# Substitutions in a minibinder against a putative Bacteroidota endonuclease

The starting design was a 71-residue minibinder that lay with its second and fourth helices against the target, a putative endonuclease from Bacteroidota, or possibly one domain of it. Nothing here was measured: both the structures and the binding outcomes drawn from them were computed.

Target sequence: MWAFLIFSTFSMKEFYVYAIKSLERNYIYVGMTDNPERRFDEHNSGKGKATKPYAPFRMIFLEKVGPREAARKREKYLKSGVGKEFLRNLI

Starting design: SVEEAEKALLKAMPNDYEFQKVVLKILMKFDGKEEGKKKMVKVIKRILKEEGKKMSKSQIIALQNLLRNFQ

This is the structural model for those sequences.
Amino acid sequence: MWAFLIFSTFSMKEFYVYAIKSLERNYIYVGMTDNPERRFDEHNSGKGKATKPYAPFRMIFLEKVGPREAARKREKYLKSGVGKEFLRNLI
Amino acid sequence: SVEEAEKALLKAMPNDYEFQKVVLKILMKFDGKEEGKKKMVKVIKRILKEEGKKMSKSQIIALQNLLRNFQ
Repeated sequence: MWAFLIFSTFSMKEFYVYAIKSLERNYIYVGMTDNPERRFDEHNSGKGKATKPYAPFRMIFLEKVGPREAARKREKYLKSGVGKEFLRNLI
Repeated sequence: SVEEAEKALLKAMPNDYEFQKVVLKILMKFDGKEEGKKKMVKVIKRILKEEGKKMSKSQIIALQNLLRNFQ
């Protein structure tokens, strides 16, 4: 019972799914965030553990999704082989 | 305001990183403001038409992403 109420409260944030491409390497990273400007800055300033070796980045895809669970599903799709091919064709 | 957002985009054009950050700020600022979004769509389309050949690919993609989210 209480877990559902807590979950609903935390779901008030609006989430985005994004993809960034390294300017120097053939590397695309997909993530989700409630603040795309902050997250873009973090990746470009080397604060993303997984992405640090590939900085700097440009953002190639951004989509407001809304609820966290919907954004997680969308993120999973974009991380899939089909999703990555879609992203490569945007460049 | 829409006027302030347009000025910020044009001012940022010499720097790809700054331009992308301005686009992200606009996206978040106009969230939930449907009249403002509609006005911004017109502004963005005009910028792409009139300034497009001066813009880098990264800047064009950034504006296209903004349009996708506002339309």

Binder helix 2 covered a target helix carrying P36, E37, F40 and D41, and reached the neighbouring strand residues Y16 and M59. Binder helix 4 followed the target strand from R58 to K64, with N65, R68 and N69 hydrogen bonding to its backbone. In a binder loop, D31 formed a salt bridge with target K64. Substitutions always refer to the binder, and each design was built on and compared with the best design so far.

## S58Q and A62L

In binder helix 4, S58 rested against target R58, while A62 had no consistent partner. Computed binding went down sharply. Q58 still met target R58 and the new leucine reached target M59, so the contacts did not explain the loss. The starting design was kept.

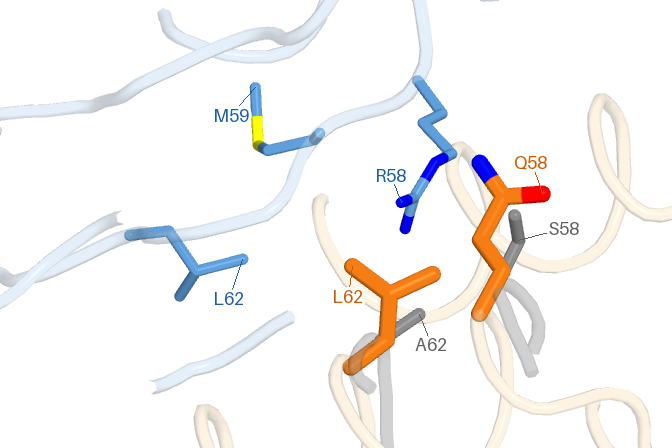
S58Q and A62L beside target R58, M59 and L62, with old side chains in gray, new ones in orange and target residues in blue. In every panel, a dashed line is a polar contact in that particular model; some don't hold up in repeat predictions, and the text doesn't count them.

## Q20T and S58Q

Q20, in helix 2, touched target F40 and R58 and hydrogen bonded to the backbone of target M59. Its substitution was paired with S58Q, next to target R58. This design was predicted to bind better and became the best so far, carrying both substitutions forward.

Of the contacts at position 20, threonine kept only target F40. Q58 stayed against target R58, and binder N65 gained a hydrogen bond to the backbone of target L62. A compact side chain may have let the helices settle better, although this comparison could not separate the two substitutions.

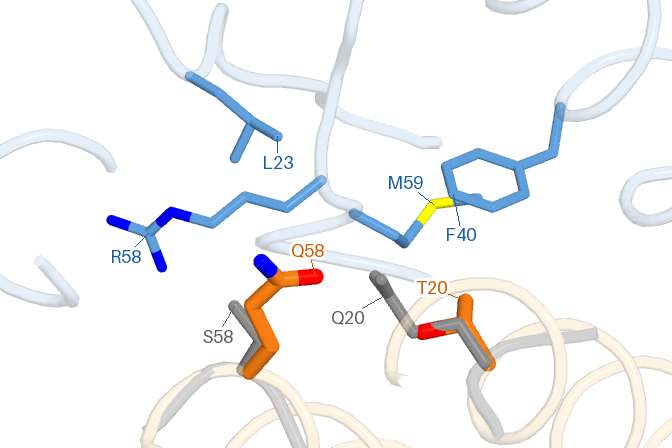
Q20T and S58Q with target L23, F40, R58 and M59.

## Y17F and K57M

Y17, in helix 2, lay against target F40 and N44 and hydrogen bonded to target D41. K57, in helix 4, only grazed target I91. The pair produced a large predicted loss. F17 occupied the same patch but had no hydroxyl to offer D41, and M57 found no lasting contact. The missing hydrogen bond may have contributed, but so may the removal of the lysine's charge.

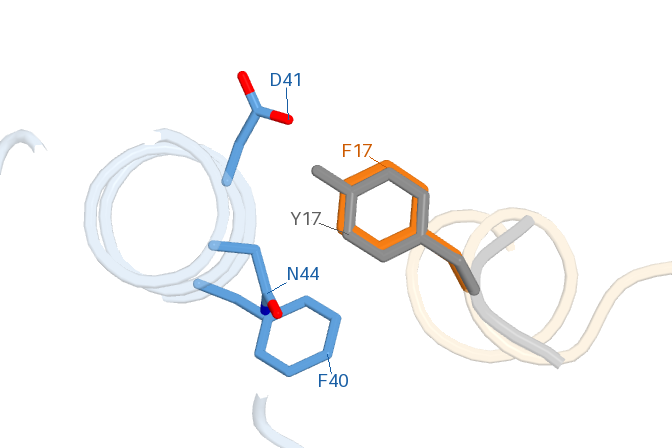
Y17F with target F40, D41 and N44.

## N69D

N69, near the end of helix 4, hydrogen bonded to the backbone of target L62 and K64. With aspartate there, computed binding fell steeply, and the binder could not be placed reliably. Asparagine can both donate and accept hydrogen bonds, which suits an exposed strand edge. Aspartate lacks the donor and would bring a negative charge close to target E63, either of which could explain the result.

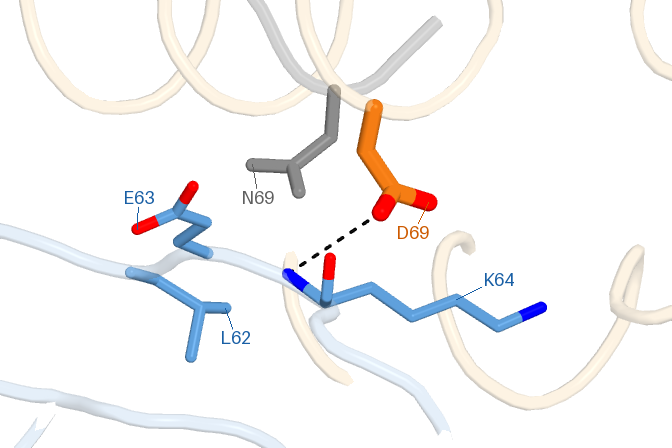
N69D with target L62, E63 and K64.

## K21R and L24R

In helix 2, K21 formed a salt bridge with target D41, and L24 sat among target P36, E37, F40 and M59. The double arginine design was predicted to bind far worse, with no dependable docking position. A long, charged side chain in the largely nonpolar site of L24 seemed the likelier cause, since K21R preserved the charge, but neither was tested alone.

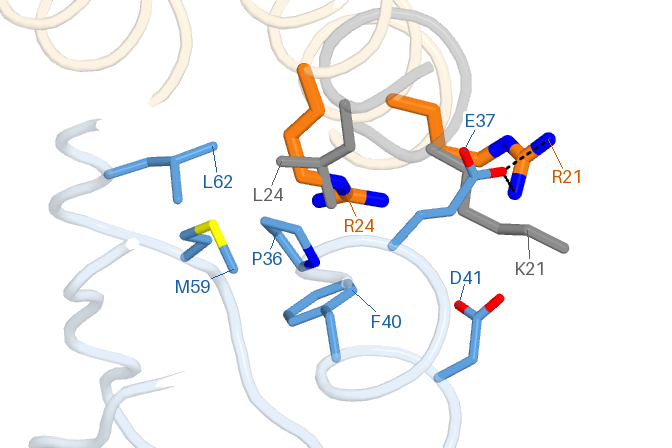
L24R and K21R with target P36, E37, F40, D41, M59 and L62.

## I61S

I61, in helix 4, leaned on target I60. Serine brought a predicted loss. It only brushed target M59 and I60, and binder N65 lost its hydrogen bond to the I60 backbone. The larger, nonpolar isoleucine probably helped to steady the helix against the strand.

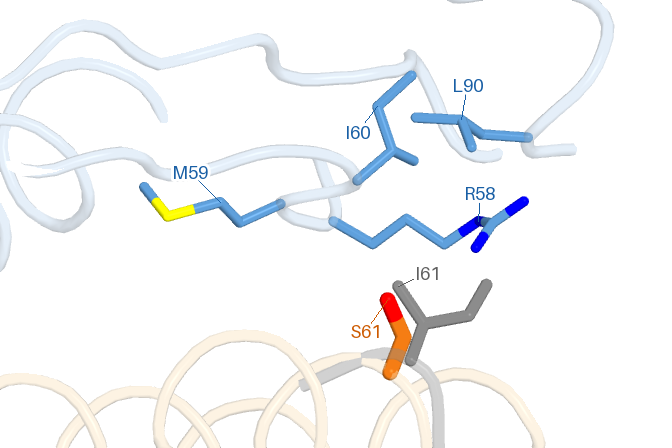
I61S with target R58, M59, I60 and L90.

## M28I and N69Y

M28, in helix 2, contacted target N35 and P36, while N69 engaged the backbone of target L62 and K64. Computed binding dropped heavily, and the arrangement of the complex became uncertain. Tyrosine is probably too bulky to reproduce the hydrogen bonds of a small amide, and branched isoleucine has less reach than methionine. Their separate effects remained unknown.

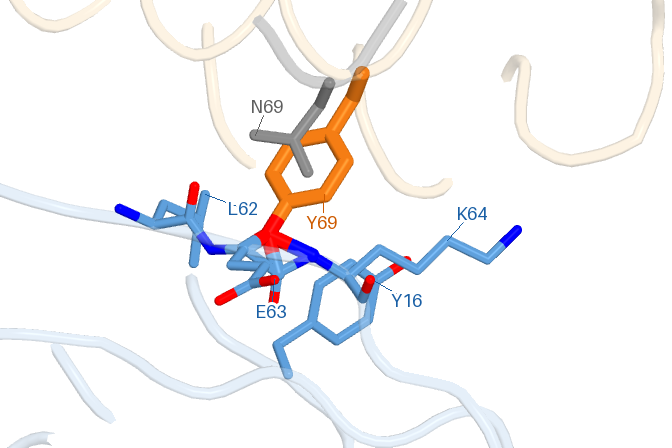
N69Y with target Y16, L62, E63 and K64.

## Y17D and N69D

These substitutions placed acids at opposite ends of the interface, where Y17 had met target F40, D41 and N44, and N69 had bonded to the target strand. The predicted loss was large. The binder shifted, leaving D17 against target R58 and D69 against target K64. Binder T20 and L24 left target F40, and K21 lost its salt bridge. Repulsion from target D41 and E63 may have pushed the new acids toward basic residues, though N69D alone had already caused a loss of this order.

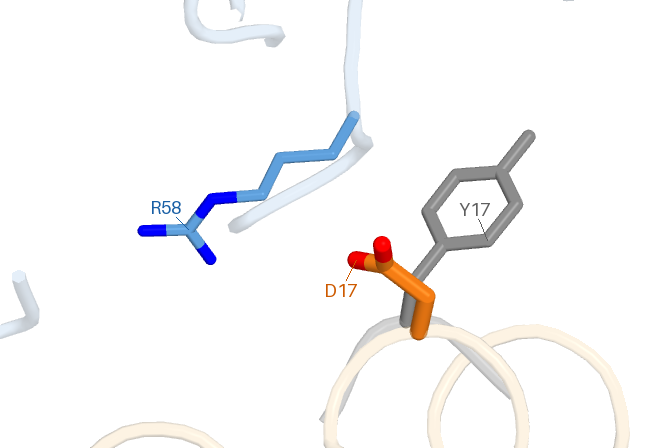
Y17D with target R58, with the old binder overlaid on the new pose.

## E18A

E18, in helix 2, had no regular contact with the target. Computed binding was essentially unchanged. Alanine made no steady contact either, consistent with a position outside the interface, and the substitution was not carried forward.

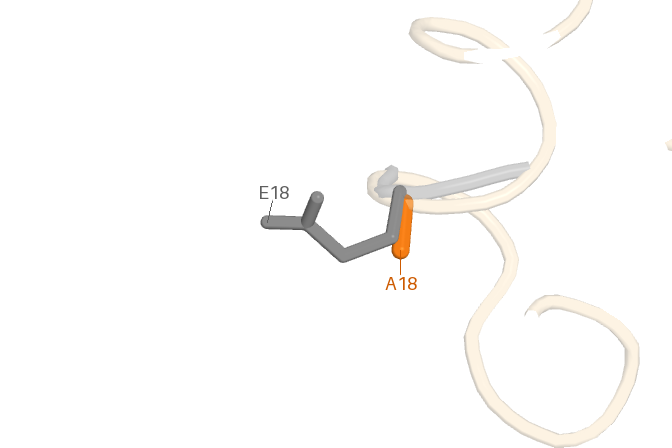
E18A, with no target residue near enough to be drawn.

## L27F and R68E

L27, in helix 2, nestled against target Y16 and L62. R68, in helix 4, lay on target F61 and hydrogen bonded to the backbone of target L62. The design was predicted to bind much worse and adopted no convincing pose. Phenylalanine may have crowded the leucine's site, while glutamate reversed a charge near target E63 and removed a hydrogen bond donor. Either could have been responsible.

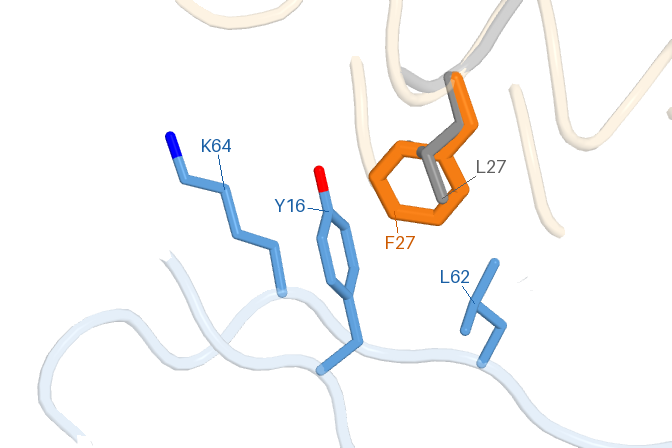
L27F with target Y16, L62 and K64.

## A62L

Binder A62, in helix 4, still had no stable contact with the target. This time leucine gave a predicted gain, and the design became the best so far, carrying Q20T, S58Q and A62L. The leucine touched target M59 only lightly, and binder D31 came near the like-charged target E14, so the contacts offered little explanation.

This design differed from the S58Q and A62L design only at position 20, so threonine was strongly favored over glutamine in this setting. One possibility was that the shorter side chain left room for the leucine near target M59.

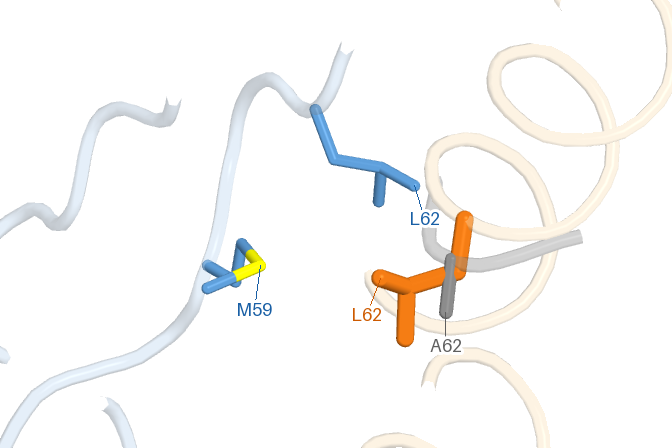
A62L with target M59 and L62.

## Y17A and T20G

Y17 and T20 both rested on target F40, and Y17 also contacted target D41 and N44. Computed binding went down by a wide margin. A17 just reached target R58, G20 had no steady partner, and binder K21 lost its salt bridge to target D41. A new salt bridge from binder D16 to target R58 did not compensate. Stripping both side chains from F40 probably loosened this end of helix 2.

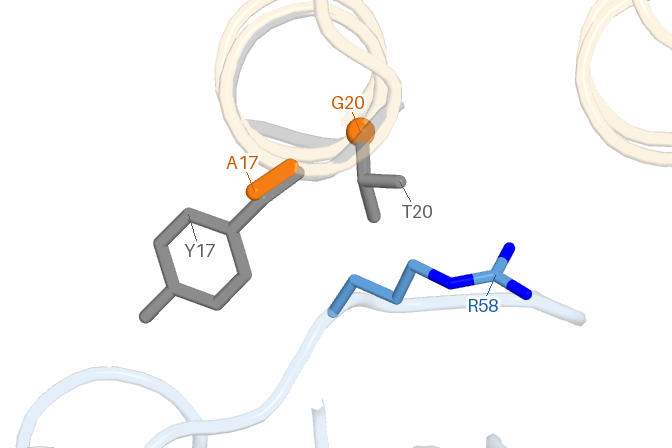
Y17A and T20G with target R58, with the old binder overlaid on the new pose.

## T20G

Here only T20, the helix 2 residue against target F40, was replaced. Glycine alone was enough for a large predicted loss. It made no lasting contact, and binder Y17 lost both its hydrogen bond to target D41 and its contact with target N44. Binder D16 again paired with target R58. Position 20 appeared to need some bulk to hold its neighbours in place, and glycine may also have weakened the helix.

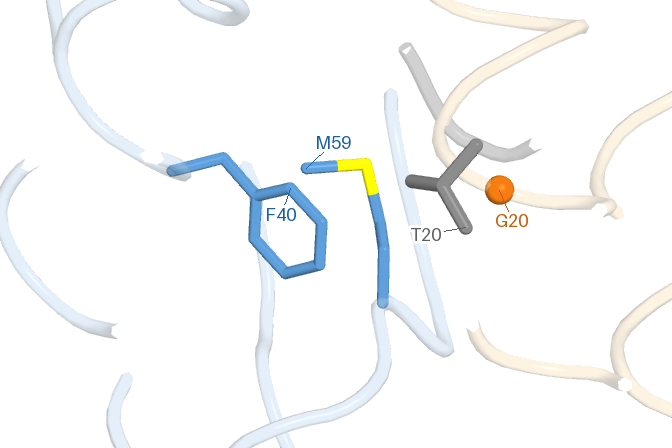
T20G with target F40 and M59.

## M28H

In the best design so far, M28 in helix 2 spanned target Y16, N35 and P36. The histidine design was predicted to bind worse. H28 kept only a glancing contact with Y16, and binder N65 no longer nestled against target L62. A rigid, polar ring probably followed this surface less well than flexible, nonpolar methionine.

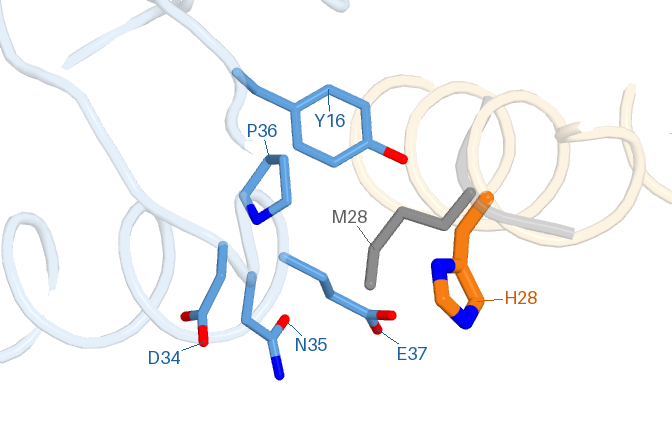
M28H with target Y16, D34, N35, P36 and E37.

## R68K

R68, in helix 4, lay against target F61. Computed binding went down with lysine, which formed no consistent contact. Because the charge was unchanged, the loss suggested a role for arginine's reach and flat guanidinium group, which can lie against an aromatic ring.

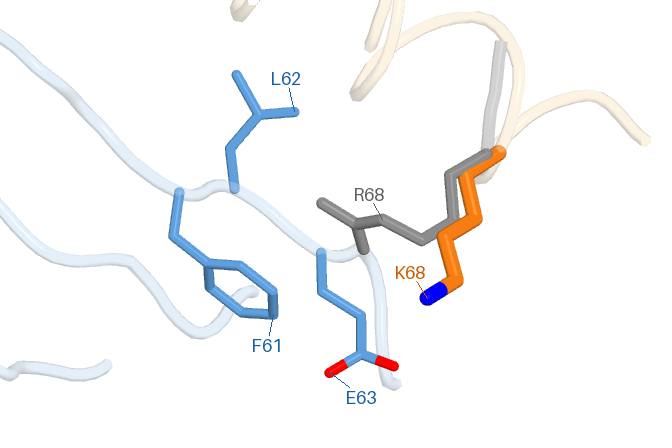
R68K with target F61, L62 and E63.

## M28Q and N69D

M28 contacted target Y16, N35 and P36, while N69 bonded to the backbone of target L62 and K64 and touched target E63. The outcome was a severe predicted loss, with no reliable placement of the binder. N69D had done the same alone in an earlier design, so little could be inferred about the polar glutamine at position 28.

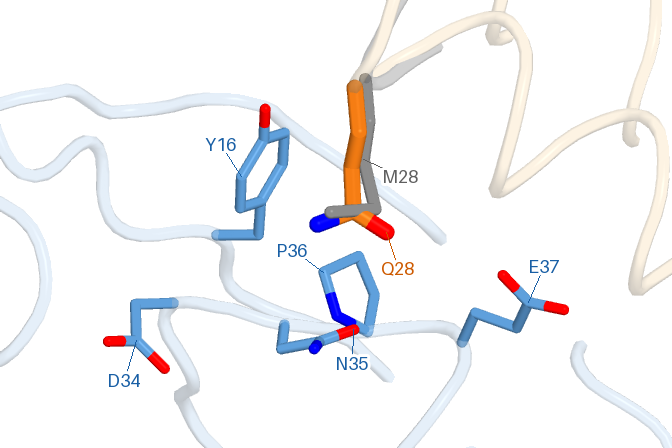
M28Q with target Y16, D34, N35, P36 and E37.

## Y17A and K25R

In helix 2, Y17 contacted target F40, D41 and N44, and K25 formed a salt bridge with target E37. This design was predicted to bind worse and was not kept. R25 preserved the salt bridge, whereas A17 only skimmed F40, making the missing tyrosine the likelier cause. The loss was smaller than with Y17F and K57M, which cautioned against blaming that earlier result on the hydroxyl alone.

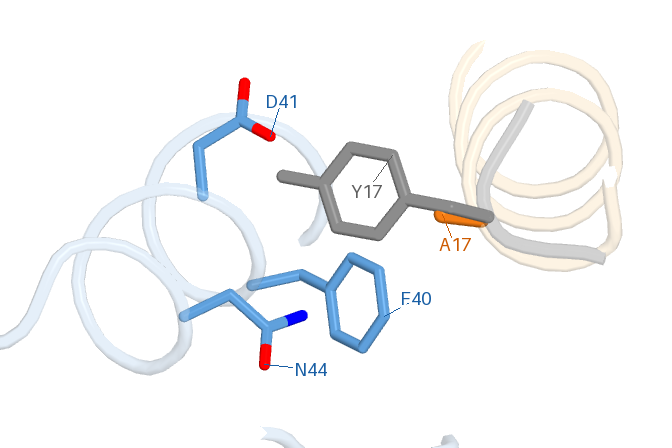
Y17A with target F40, D41 and N44.

## The final design

The best design overall carried Q20T, S58Q and A62L. It was predicted to bind far better than the starting design, and its interface was modelled with confidence.

Final design: SVEEAEKALLKAMPNDYEFTKVVLKILMKFDGKEEGKKKMVKVIKRILKEEGKKMSKQQIILLQNLLRNFQ

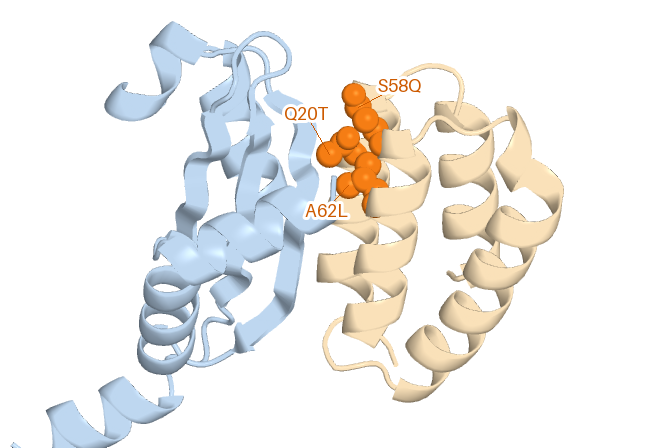
The final complex, with the target in pale blue, the binder in pale orange and side chains that differ from the start as orange spheres.

## What the predictions favor against this target

On binder helix 2, the predictions favored covering target F40 with a tyrosine at position 17, which also bonded to target D41, and a compact threonine at position 20. Nonpolar L24, L27 and M28 covered the patch formed by target Y16, P36, M59 and L62. Around it, binder K21, K25 and D31 paired with target D41, E37 and K64, although those salt bridges were not tested individually.

On binder helix 4, the amides of N65 and N69 matched the backbone of the target strand, and arginine at position 68 suited target F61 better than lysine. Isoleucine was preferred to serine at position 61, despite making no steady contact in the final model. Leucine at position 62 was favored with T20 present, while the contribution of Q58 was never isolated.

The clearest substitutions to avoid were glycine at position 20 and aspartate at position 69, followed by histidine at 28, serine at 61 and lysine at 68. Replacing Y17, L24 or L27, or putting an acid at position 68, also accompanied predicted losses, but only in combination with other substitutions.